# Building a nanobody for a greasy, charged patch on Spo0A

Spo0A is the master switch for spore formation in bacteria, and the target here is the C-terminal domain of the Spo0A protein from an *Evtepia* species. The site poses a mixed chemical problem. Tryptophans, a phenylalanine and prolines offer a broad greasy surface, but arginines and an aspartate sit among them. A binder has to cover the grease without burying a charge that has no partner.

The starting point is a nanobody, a single antibody domain that reaches its target mostly through three loops, CDR1, CDR2 and CDR3. Every structure and every binding outcome below comes from computation; nothing has been measured at the bench.

Target sequence: MGDRAEQMLRQWGVPPNYVGYAYLLDAADLFRQGVAPSPQLFETIAQRHGKRGFQVRKGMANVAKYLRTTAMGQAWRREQGRLLSHWDVIFLLWGAVGKGQP

Starting nanobody: QVQLQESGGGLVQPGGSLRLSCAASGSTISDYFLGWYRQAPGKQRELVAAILASGIANYADSVKGRFTISRDNAKNTVYLQMNSLKPEDTAVYYCTATDEETDEQYWGQGTQVTVSS

Predicted complex (target, then binder):
Amino acid sequence: MGDRAEQMLRQWGVPPNYVGYAYLLDAADLFRQGVAPSPQLFETIAQRHGKRGFQVRKGMANVAKYLRTTAMGQAWRREQGRLLSHWDVIFLLWGAVGKGQP
Amino acid sequence: QVQLQESGGGLVQPGGSLRLSCAASGSTISDYFLGWYRQAPGKQRELVAAILASGIANYADSVKGRFTISRDNAKNTVYLQMNSLKPEDTAVYYCTATDEETDEQYWGQGTQVTVSS
Repeated sequence: MGDRAEQMLRQWGVPPNYVGYAYLLDAADLFRQGVAPSPQLFETIAQRHGKRGFQVRKGMANVAKYLRTTAMGQAWRREQGRLLSHWDVIFLLWGAVGKGQP
Repeated sequence: QVQLQESGGGLVQPGGSLRLSCAASGSTISDYFLGWYRQAPGKQRELVAAILASGIANYADSVKGRFTISRDNAKNTVYLQMNSLKPEDTAVYYCTATDEETDEQYWGQGTQVTVSS
């Protein structure tokens, strides 16, 4: 049961072999620690993986691109009038696990 | 390239309301996610509310139900309606805009909100 962020990624159908899957779990951990969504997030996560920030962003963007092909992403486009972005995914996670809670 | 100017801050009694505005210039913000951060003396800057280009709004738990973020793309402006204000809401409030494609982020200079009895 443990990890709500991982439950959300699995519910959405994110393939665990996408590198962005791990990056999004790292983001959730940072959100639990009180870190807010911002572009700085990518460099912070990159340090954990021996990567550069643009690689982390790309990994997350690839998850969002995949999700656009799913029922979730198609519903998103119909309801919001825009394609699901990596920022949409990031903020959905922040809303579920973050928000400055101790 | 994008310039942000906050307004609407001030002194208010607990339980009162304020509406912050942030006007953008230099570029249209319709494809940006927009945010309000705040920083109280001696504390780290925290995200209060964000509204995505999709129109979905997100809030910190400490303000949920009391604050409403909204955007008016035609006026190139984002708002923060703050109701039921508490002394704990005292801070400098900063407007941000982040380009969802490039992740470039712009900040306003801040507006002071003081809630005191």

Residue numbers simply count along each chain as shown, so they don't follow the usual antibody schemes. Each mutant is compared with the current lead, which changes only when a mutant is predicted to do better.

## 1. S54T/I56P

Does S54T/I56P leave the binding affinity of the binder intact? No, predicted affinity drops sharply, and the starting design stays the lead. Both residues sit in CDR2. In the lead, S54 rests against the target's Q80, while I56 covers W76 and Q80. With both swaps in place, the model can't settle on a trustworthy placement, so there are no new contacts to read. Proline stiffens the backbone and may disturb the loop, but the two swaps were never separated.

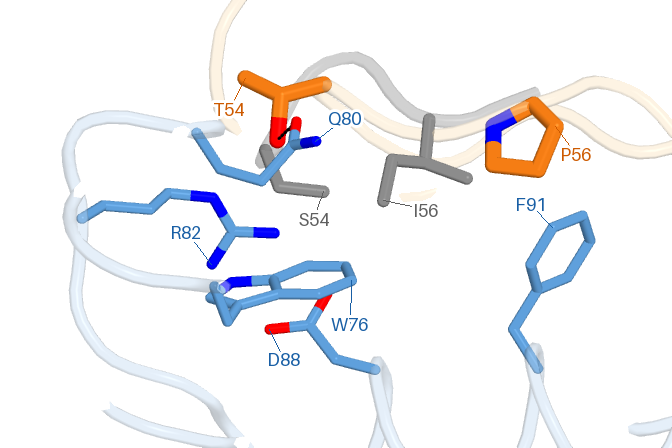
S54T/I56P near target residues W76, Q80, R82, D88 and F91, with the old side chains in gray, the new ones in orange and the target in blue. Dashes in these pictures mark polar contacts in a single prediction; the description keeps to bonds found in a majority of the models.

## 2. S30H

Please excuse the basic question, but what does S30H do to affinity for the target? It leaves it about where it was, by prediction, and the swap is not carried forward. S30 is in CDR1, at the edge of the interface, with only a glancing approach to the target's R82. Histidine's backbone now hydrogen-bonds to R82. That bond doesn't involve the new side chain, and it seems to add little to the predicted binding.

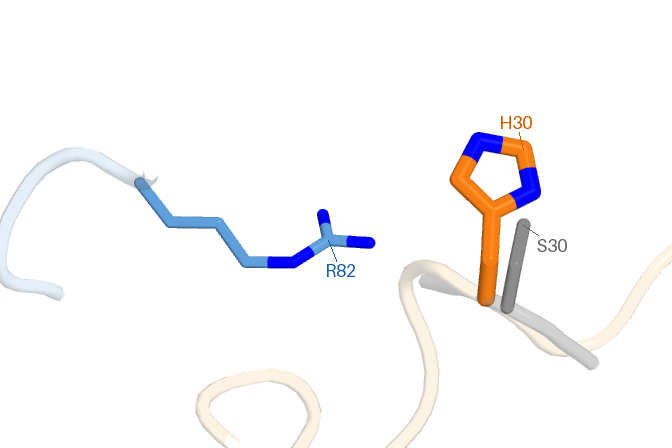
S30H in CDR1, beside target residue R82.

## 3. D103W

Would the D103W variant outcompete the current lead for the target? No, it would plausibly lose by a wide margin, according to the model, and D103 stays. This CDR3 aspartate is busy: it forms a salt bridge with the target's R57, hydrogen-bonds to H86 and W87, and also touches P39 and F42. With tryptophan there, no reliable pose emerges. The likely reason is the lost negative charge, which leaves R57 without its partner.

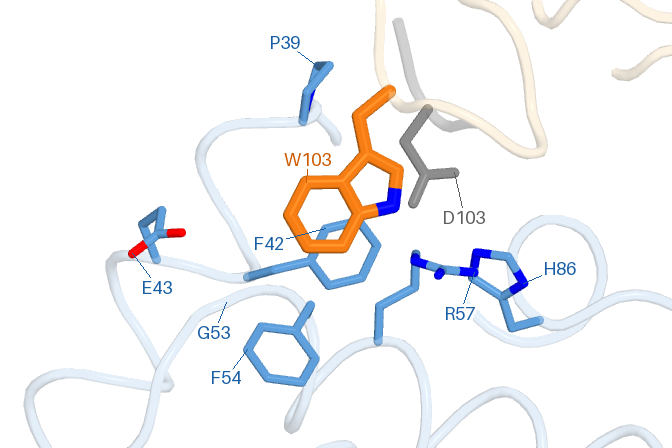
D103W in CDR3, with target residues P39, F42, E43, G53, F54, R57 and H86.

## 4. D31N

Could you please describe how the D31N variant fares against the target compared with the current lead? It fares worse, the model predicts, so the lead keeps its aspartate. D31, in CDR1, forms a salt bridge with the target's R82. Asparagine is almost the same size but neutral, and it keeps only a hydrogen bond to R82. Losing the charge attraction probably weakens the contact. Elsewhere, the binder's N58 also loses its touch on the target's F91.

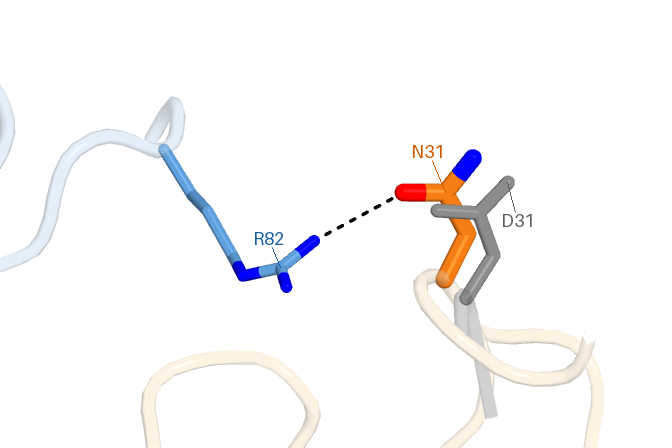
D31N in CDR1, facing target residue R82.

## 5. A50F

Does A50F leave the binding affinity of the binder intact? No, affinity is predicted to fall steeply, and the swap is dropped. A50 is a small CDR2 residue lying against the target's F91. Phenylalanine might look like a natural companion for another aromatic ring, yet the mutant yields no dependable pose. A plausible reading is that the much larger side chain doesn't fit where alanine did.

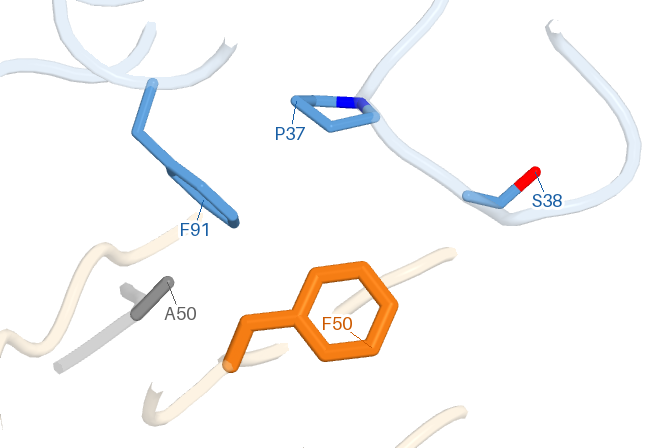
A50F in CDR2, near target residues P37, S38 and F91.

## 6. L52K

Please excuse the basic question, but what does L52K do to affinity for the target? It reduces it a great deal, in the model's estimate, and the lead is unchanged. L52 sits in CDR2 and covers the target's F91 and part of D88. Lysine could in principle pair with the acidic D88, but the model finds no placement it trusts. Putting a positive charge where a greasy side chain met F91 probably costs more than D88 can repay.

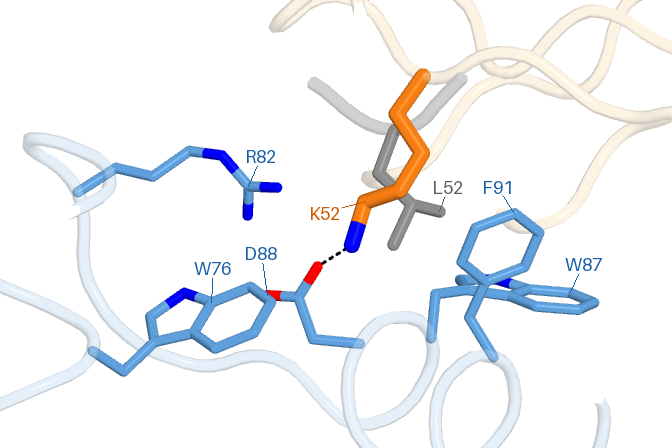
L52K in CDR2, with target residues W76, R82, W87, D88 and F91.

## 7. L52F/I56L

Would the L52F/I56L variant outcompete the current lead for the target? No, plausibly it would lose, and the predicted gap is large. Neither swap is kept. These two CDR2 residues cover neighboring ground, L52 on the target's D88 and F91, I56 on W76 and Q80. Both replacements are still greasy, yet the pose becomes unreliable. Shape may therefore matter here as well as greasiness, though the pair can't show which swap does the harm.

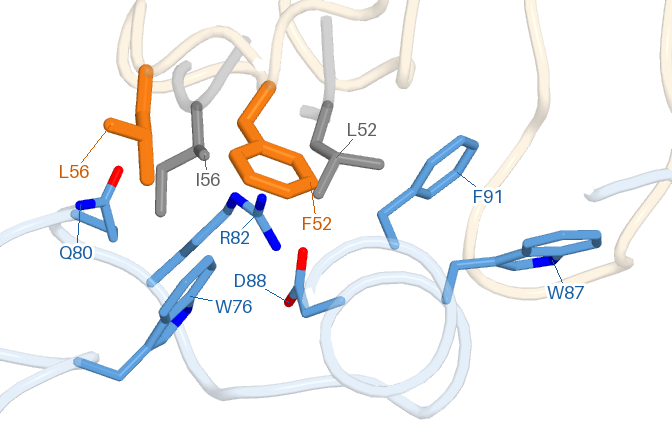
L52F/I56L in CDR2, around target residues W76, Q80, R82, W87, D88 and F91.

## 8. D31Y/S54K

Could you please describe how the D31Y/S54K variant fares against the target compared with the current lead? It fares worse, by prediction, and both swaps are left behind. In CDR1, Y31 finds no lasting contact in place of D31's salt bridge with the target's R82. In CDR2, K54 hydrogen-bonds to Q80 through its backbone, where S54 had simply rested against that residue. The binder's A53, D61 and E100 pick up new touches on Q80, G100 and S85, while I56 loses Q80. The missing negative charge at position 31 may contribute, but the swaps were tested only together.

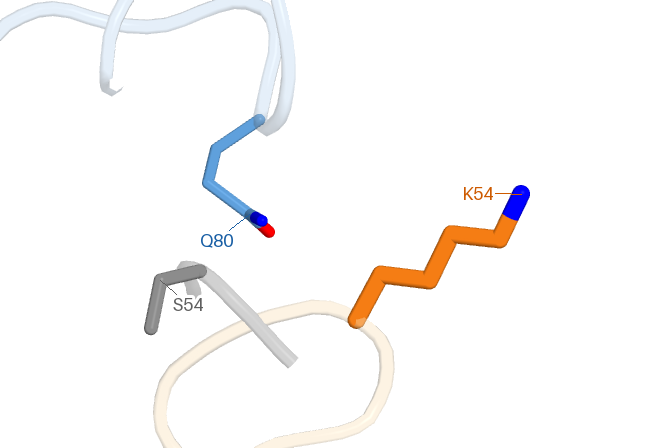
S54K from the D31Y/S54K mutant, beside target residue Q80, with the old binder laid onto the new pose.

## 9. F33Y/L52V

Does F33Y/L52V leave the binding affinity of the binder intact? No, predicted affinity drops heavily, and the lead stands. F33, in CDR1, lies against the target's W87 and F91; L52, in CDR2, meets D88 and F91. Tyrosine adds a polar hydroxyl and valine is shorter than leucine. Either change could suit this greasy ground less well, but the model gives no confident placement, and the pair hides which one matters.

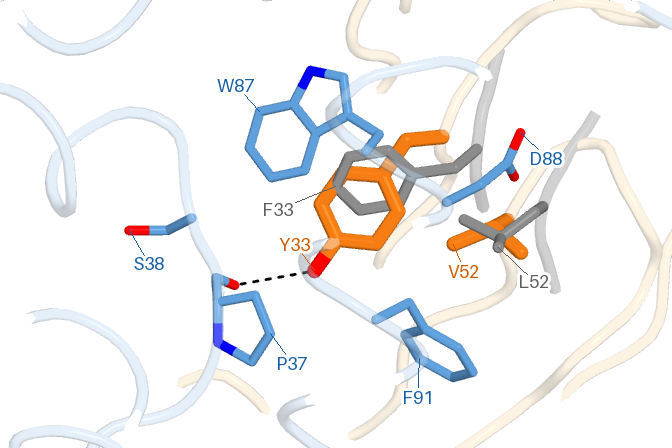
F33Y/L52V near target residues P37, S38, W87, D88 and F91.

## 10. F33I

Please excuse the basic question, but what does F33I do to affinity for the target? It raises it, the model predicts, and F33I becomes part of the new lead. Isoleucine in CDR1 still covers the target's W87 and F91, just as phenylalanine did. Around it, the binder's Y37 now touches A36, L52 reaches W76, and S54 hydrogen-bonds to Q80, while N58 lets go of F91. A smaller side chain that stays fully greasy may let the neighboring residues settle better.

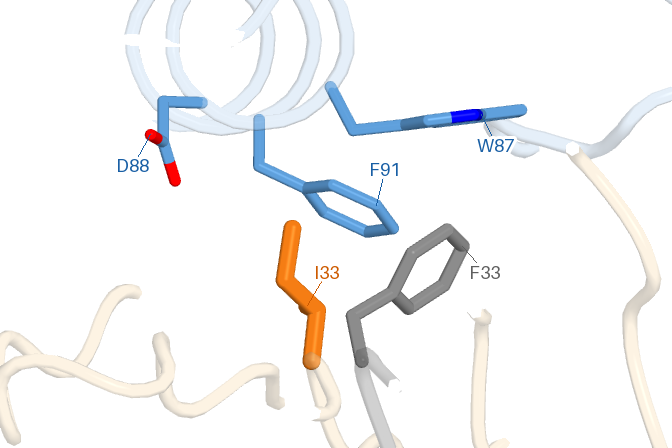
F33I in CDR1, with target residues W87, D88 and F91.

## 11. I56Q/D103A

Would the I56Q/D103A variant outcompete the current lead for the target? No, it would plausibly lose badly, on the model's ranking, so the F33I design remains the lead. I56 covers the target's W76 and Q80 from CDR2. D103, in CDR3, holds R57 by a salt bridge and hydrogen-bonds to H86 and W87. The mutant gives no pose worth trusting. Alanine can't replace the aspartate's charge, which probably hurts, but the polar glutamine at 56 may share the blame.

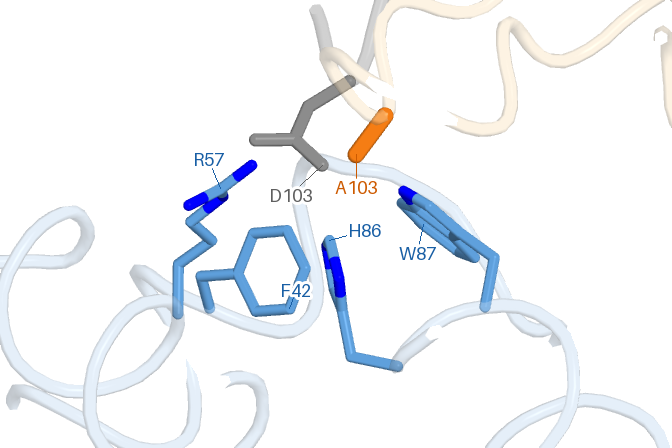
D103A from the I56Q/D103A mutant, laid onto the earlier design's pose, with target residues F42, R57, H86 and W87.

## 12. D103S

Could you please describe how the D103S variant fares against the target compared with the current lead? It fares far worse, by prediction, and is not adopted. Serine is polar but small and uncharged. In this CDR3 position it merely touches the target's P39, and the salt bridge with R57 and the hydrogen bonds to H86 and W87 all disappear. The binder's L47, N58 and T98 gain small contacts, while Y37, L52 and A53 each lose one. The absent charge is the likeliest cause.

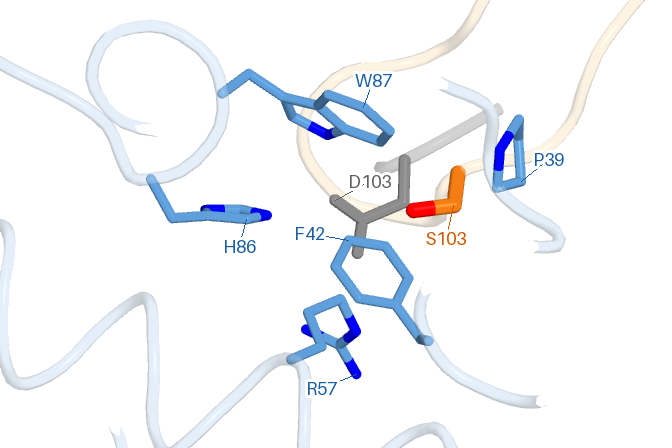
D103S in CDR3, among target residues P39, F42, R57, H86 and W87.

## 13. I56T/D99H

Does I56T/D99H leave the binding affinity of the binder intact? No, affinity falls a long way in the prediction, and the lead is unchanged. In CDR2, the smaller, more polar threonine loses I56's hold on the target's W76 and Q80, which may explain part of the drop. In CDR3, position 99 only grazes W87 before and after. Other binder contacts vanish too: D31's salt bridge with R82, E100's hydrogen bond to S85 and a backbone hydrogen bond from E101 to R57. The two swaps can't be judged separately.

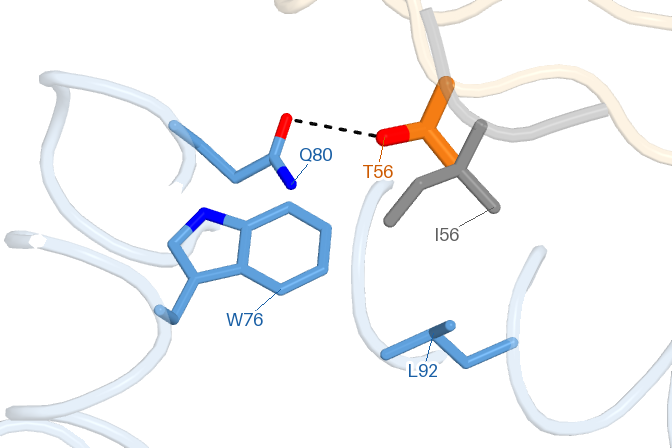
I56T from the I56T/D99H mutant, near target residues W76, Q80 and L92.

## 14. D31G/Y59A

Please excuse the basic question, but what does D31G/Y59A do to affinity for the target? It reduces it greatly, according to the model, and neither swap is kept. Glycine has no side chain to replace D31's salt bridge with the target's R82 in CDR1. Y59, in CDR2, had only brushed W94, and alanine doesn't reach it. The whole pose shifts: the binder's I33 loses F91 and Y37 loses its contacts with A36 and P37, while L47, S54 and I56 find new ones. The lost charge may play a part, but the combination leaves its share unknown.

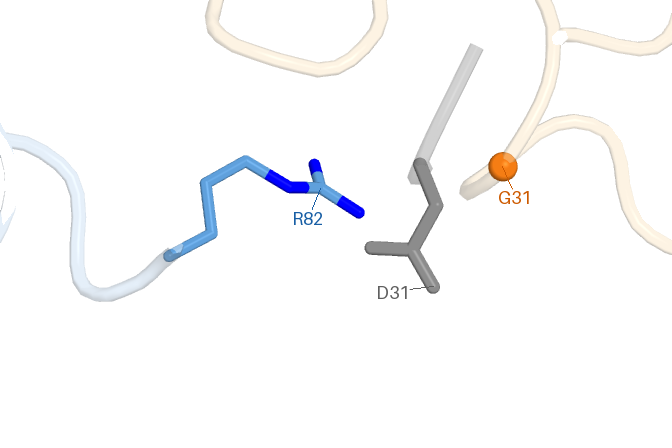
D31G from the D31G/Y59A mutant, beside target residue R82.

## 15. E101Q

Would the E101Q variant outcompete the current lead for the target? Plausibly not; the model sees them as evenly matched, and the lead keeps E101. In CDR3, this residue's backbone hydrogen-bonds to the target's R57. The glutamine version loses that bond and makes no steady contact of its own. With D103 still available to hold R57, the backbone bond may simply matter little.

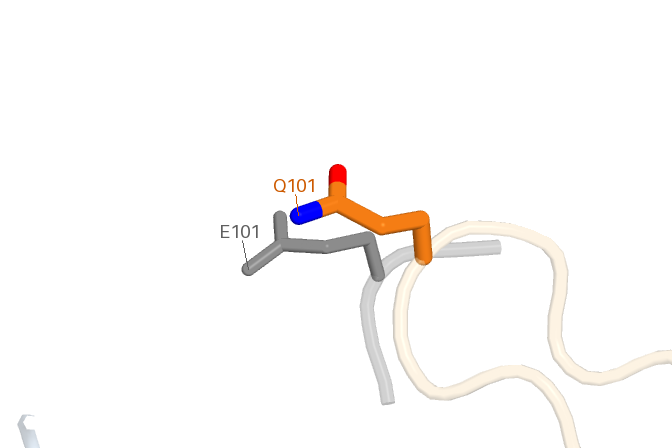
E101Q in CDR3, where no target residue is close enough to be drawn.

## 16. A53I/T98I

Could you please describe how the A53I/T98I variant fares against the target compared with the current lead? It fares better, by prediction, and both swaps join F33I in the new lead. In CDR2, I53 still lies against the target's R82, as alanine did. In CDR3, I98 keeps T98's contact with W87 and adds F91. There are losses, including D31's salt bridge with R82 and S54's hydrogen bond to Q80. Extra greasy surface may outweigh them, though the pair doesn't reveal which isoleucine helps.

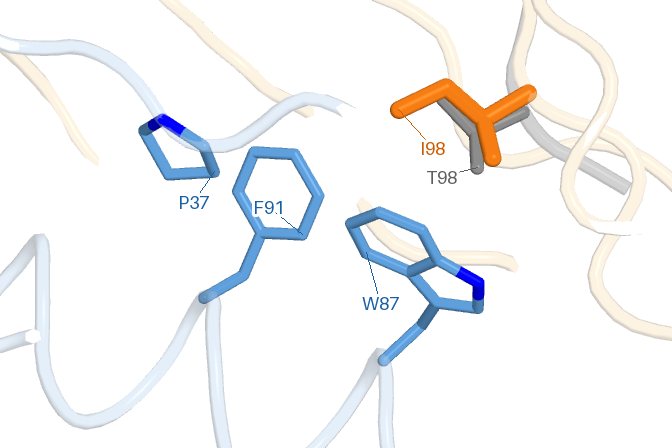
T98I from the A53I/T98I mutant, with target residues P37, W87 and F91.

## 17. D103L

Does D103L leave the binding affinity of the binder intact? No, it drops, the model predicts, and the aspartate stays in the lead. Leucine at this CDR3 position does find greasy contact, touching the target's P39, F42 and R57. It can't form the salt bridge with R57 or the hydrogen bonds to H86 and W87. The binder's N58, A60 and I98 gain contacts nearby, but S54, N58 and I98 also lose some. Packing alone apparently doesn't make up for the missing charge.

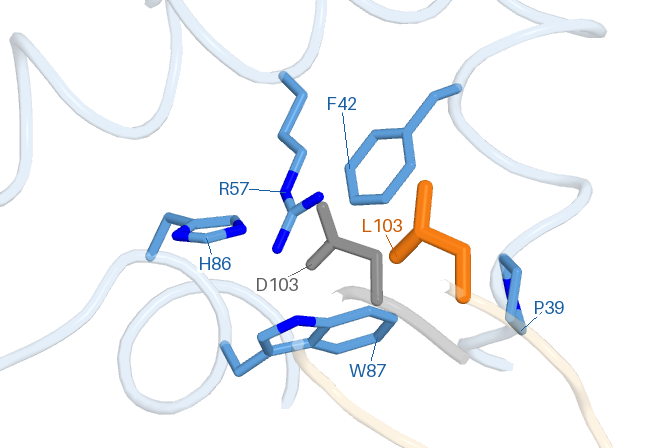
D103L in CDR3, among target residues P39, F42, R57, H86 and W87.

## 18. L52Y

Please excuse the basic question, but what does L52Y do to affinity for the target? It cuts it severely, in the prediction, and the lead retains its leucine. L52 now covers the target's W76 and F91 from CDR2. Tyrosine is larger and carries a hydroxyl, and the model no longer finds a placement it can stand behind. Poor fit is a reasonable guess, but without a reliable pose the contacts can't confirm it.

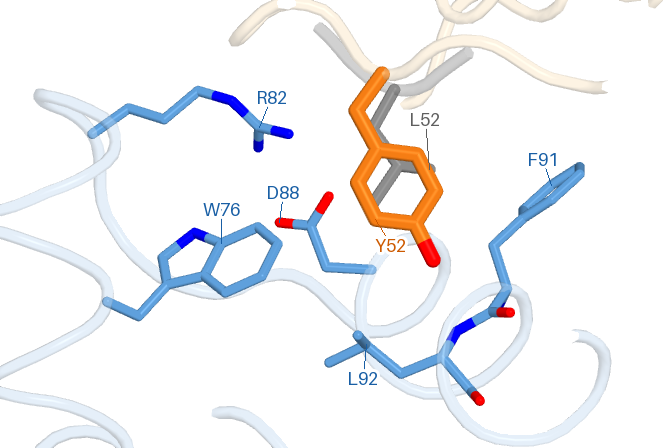
L52Y in CDR2, near target residues W76, R82, D88, F91 and L92.

## 19. N58L/Q105L

Would the N58L/Q105L variant outcompete the current lead for the target? Yes, plausibly it would, on the model's ranking, and both swaps are carried forward. In CDR2, N58 touches the target's W94 and G95; leucine keeps W94 and trades G95 for F91. In CDR3, L105 rests on P39 just as Q105 did. The binder's A60 also gains W94. Replacing polar side chains with greasy ones probably suits these surfaces, but the benefit can't be divided between the two.

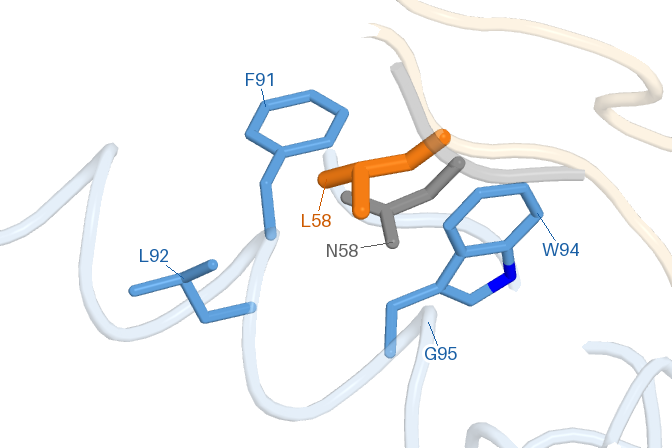
N58L from the N58L/Q105L mutant, with target residues F91, L92, W94 and G95.

## The overall best

The last mutant is the overall best. It carries F33I, A53I, N58L, T98I and Q105L, and is predicted to bind far better than the starting nanobody.

Final nanobody: QVQLQESGGGLVQPGGSLRLSCAASGSTISDYILGWYRQAPGKQRELVAAILISGIALYADSVKGRFTISRDNAKNTVYLQMNSLKPEDTAVYYCTAIDEETDELYWGQGTQVTVSS

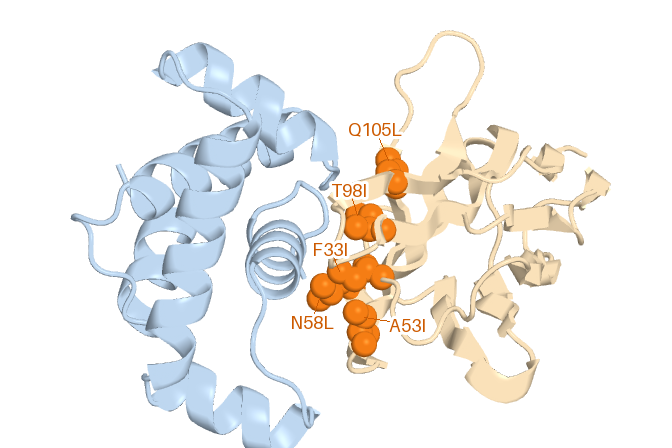
The whole final complex, with the target in pale blue, the binder in pale orange and the side chains that differ from the start as orange spheres.

## What this target wants from a binder

The predictions favor a greasy surface built around one well-placed negative charge. That charge is D103, which holds the target's R57 and also bonds to H86 and W87. Tryptophan, serine and leucine each fail there alone, and alanine fails alongside another swap, so the advice is to keep the aspartate.

Around it, the target's W76, W87, F91 and W94 call for greasy side chains of the right size. At 33, isoleucine is favored over phenylalanine, and tyrosine looks doubtful, though it was tried only with L52V. At 52, leucine is the one to keep: lysine and tyrosine fail alone, phenylalanine and valine in pairs. At 50, alanine should stay small, given how phenylalanine fares. Isoleucine at 56 also looks worth keeping, but every swap there came with another.

Isoleucine at 53 and 98, and leucine at 58 and 105, are favored as pairs, with no proof that each helps alone. Position 31 is less settled. Aspartate beats asparagine near the target's R82, yet the A53I/T98I mutant improves even as that salt bridge disappears. In the final model, E100 forms a salt bridge with R82 instead, though it also sits close to the like-charged D88.

What the predictions warn against is removing the charge at 103, adding bulk at 50, or altering the leucine at 52. The edge positions 30 and 101 look tolerant of the one swap tried at each.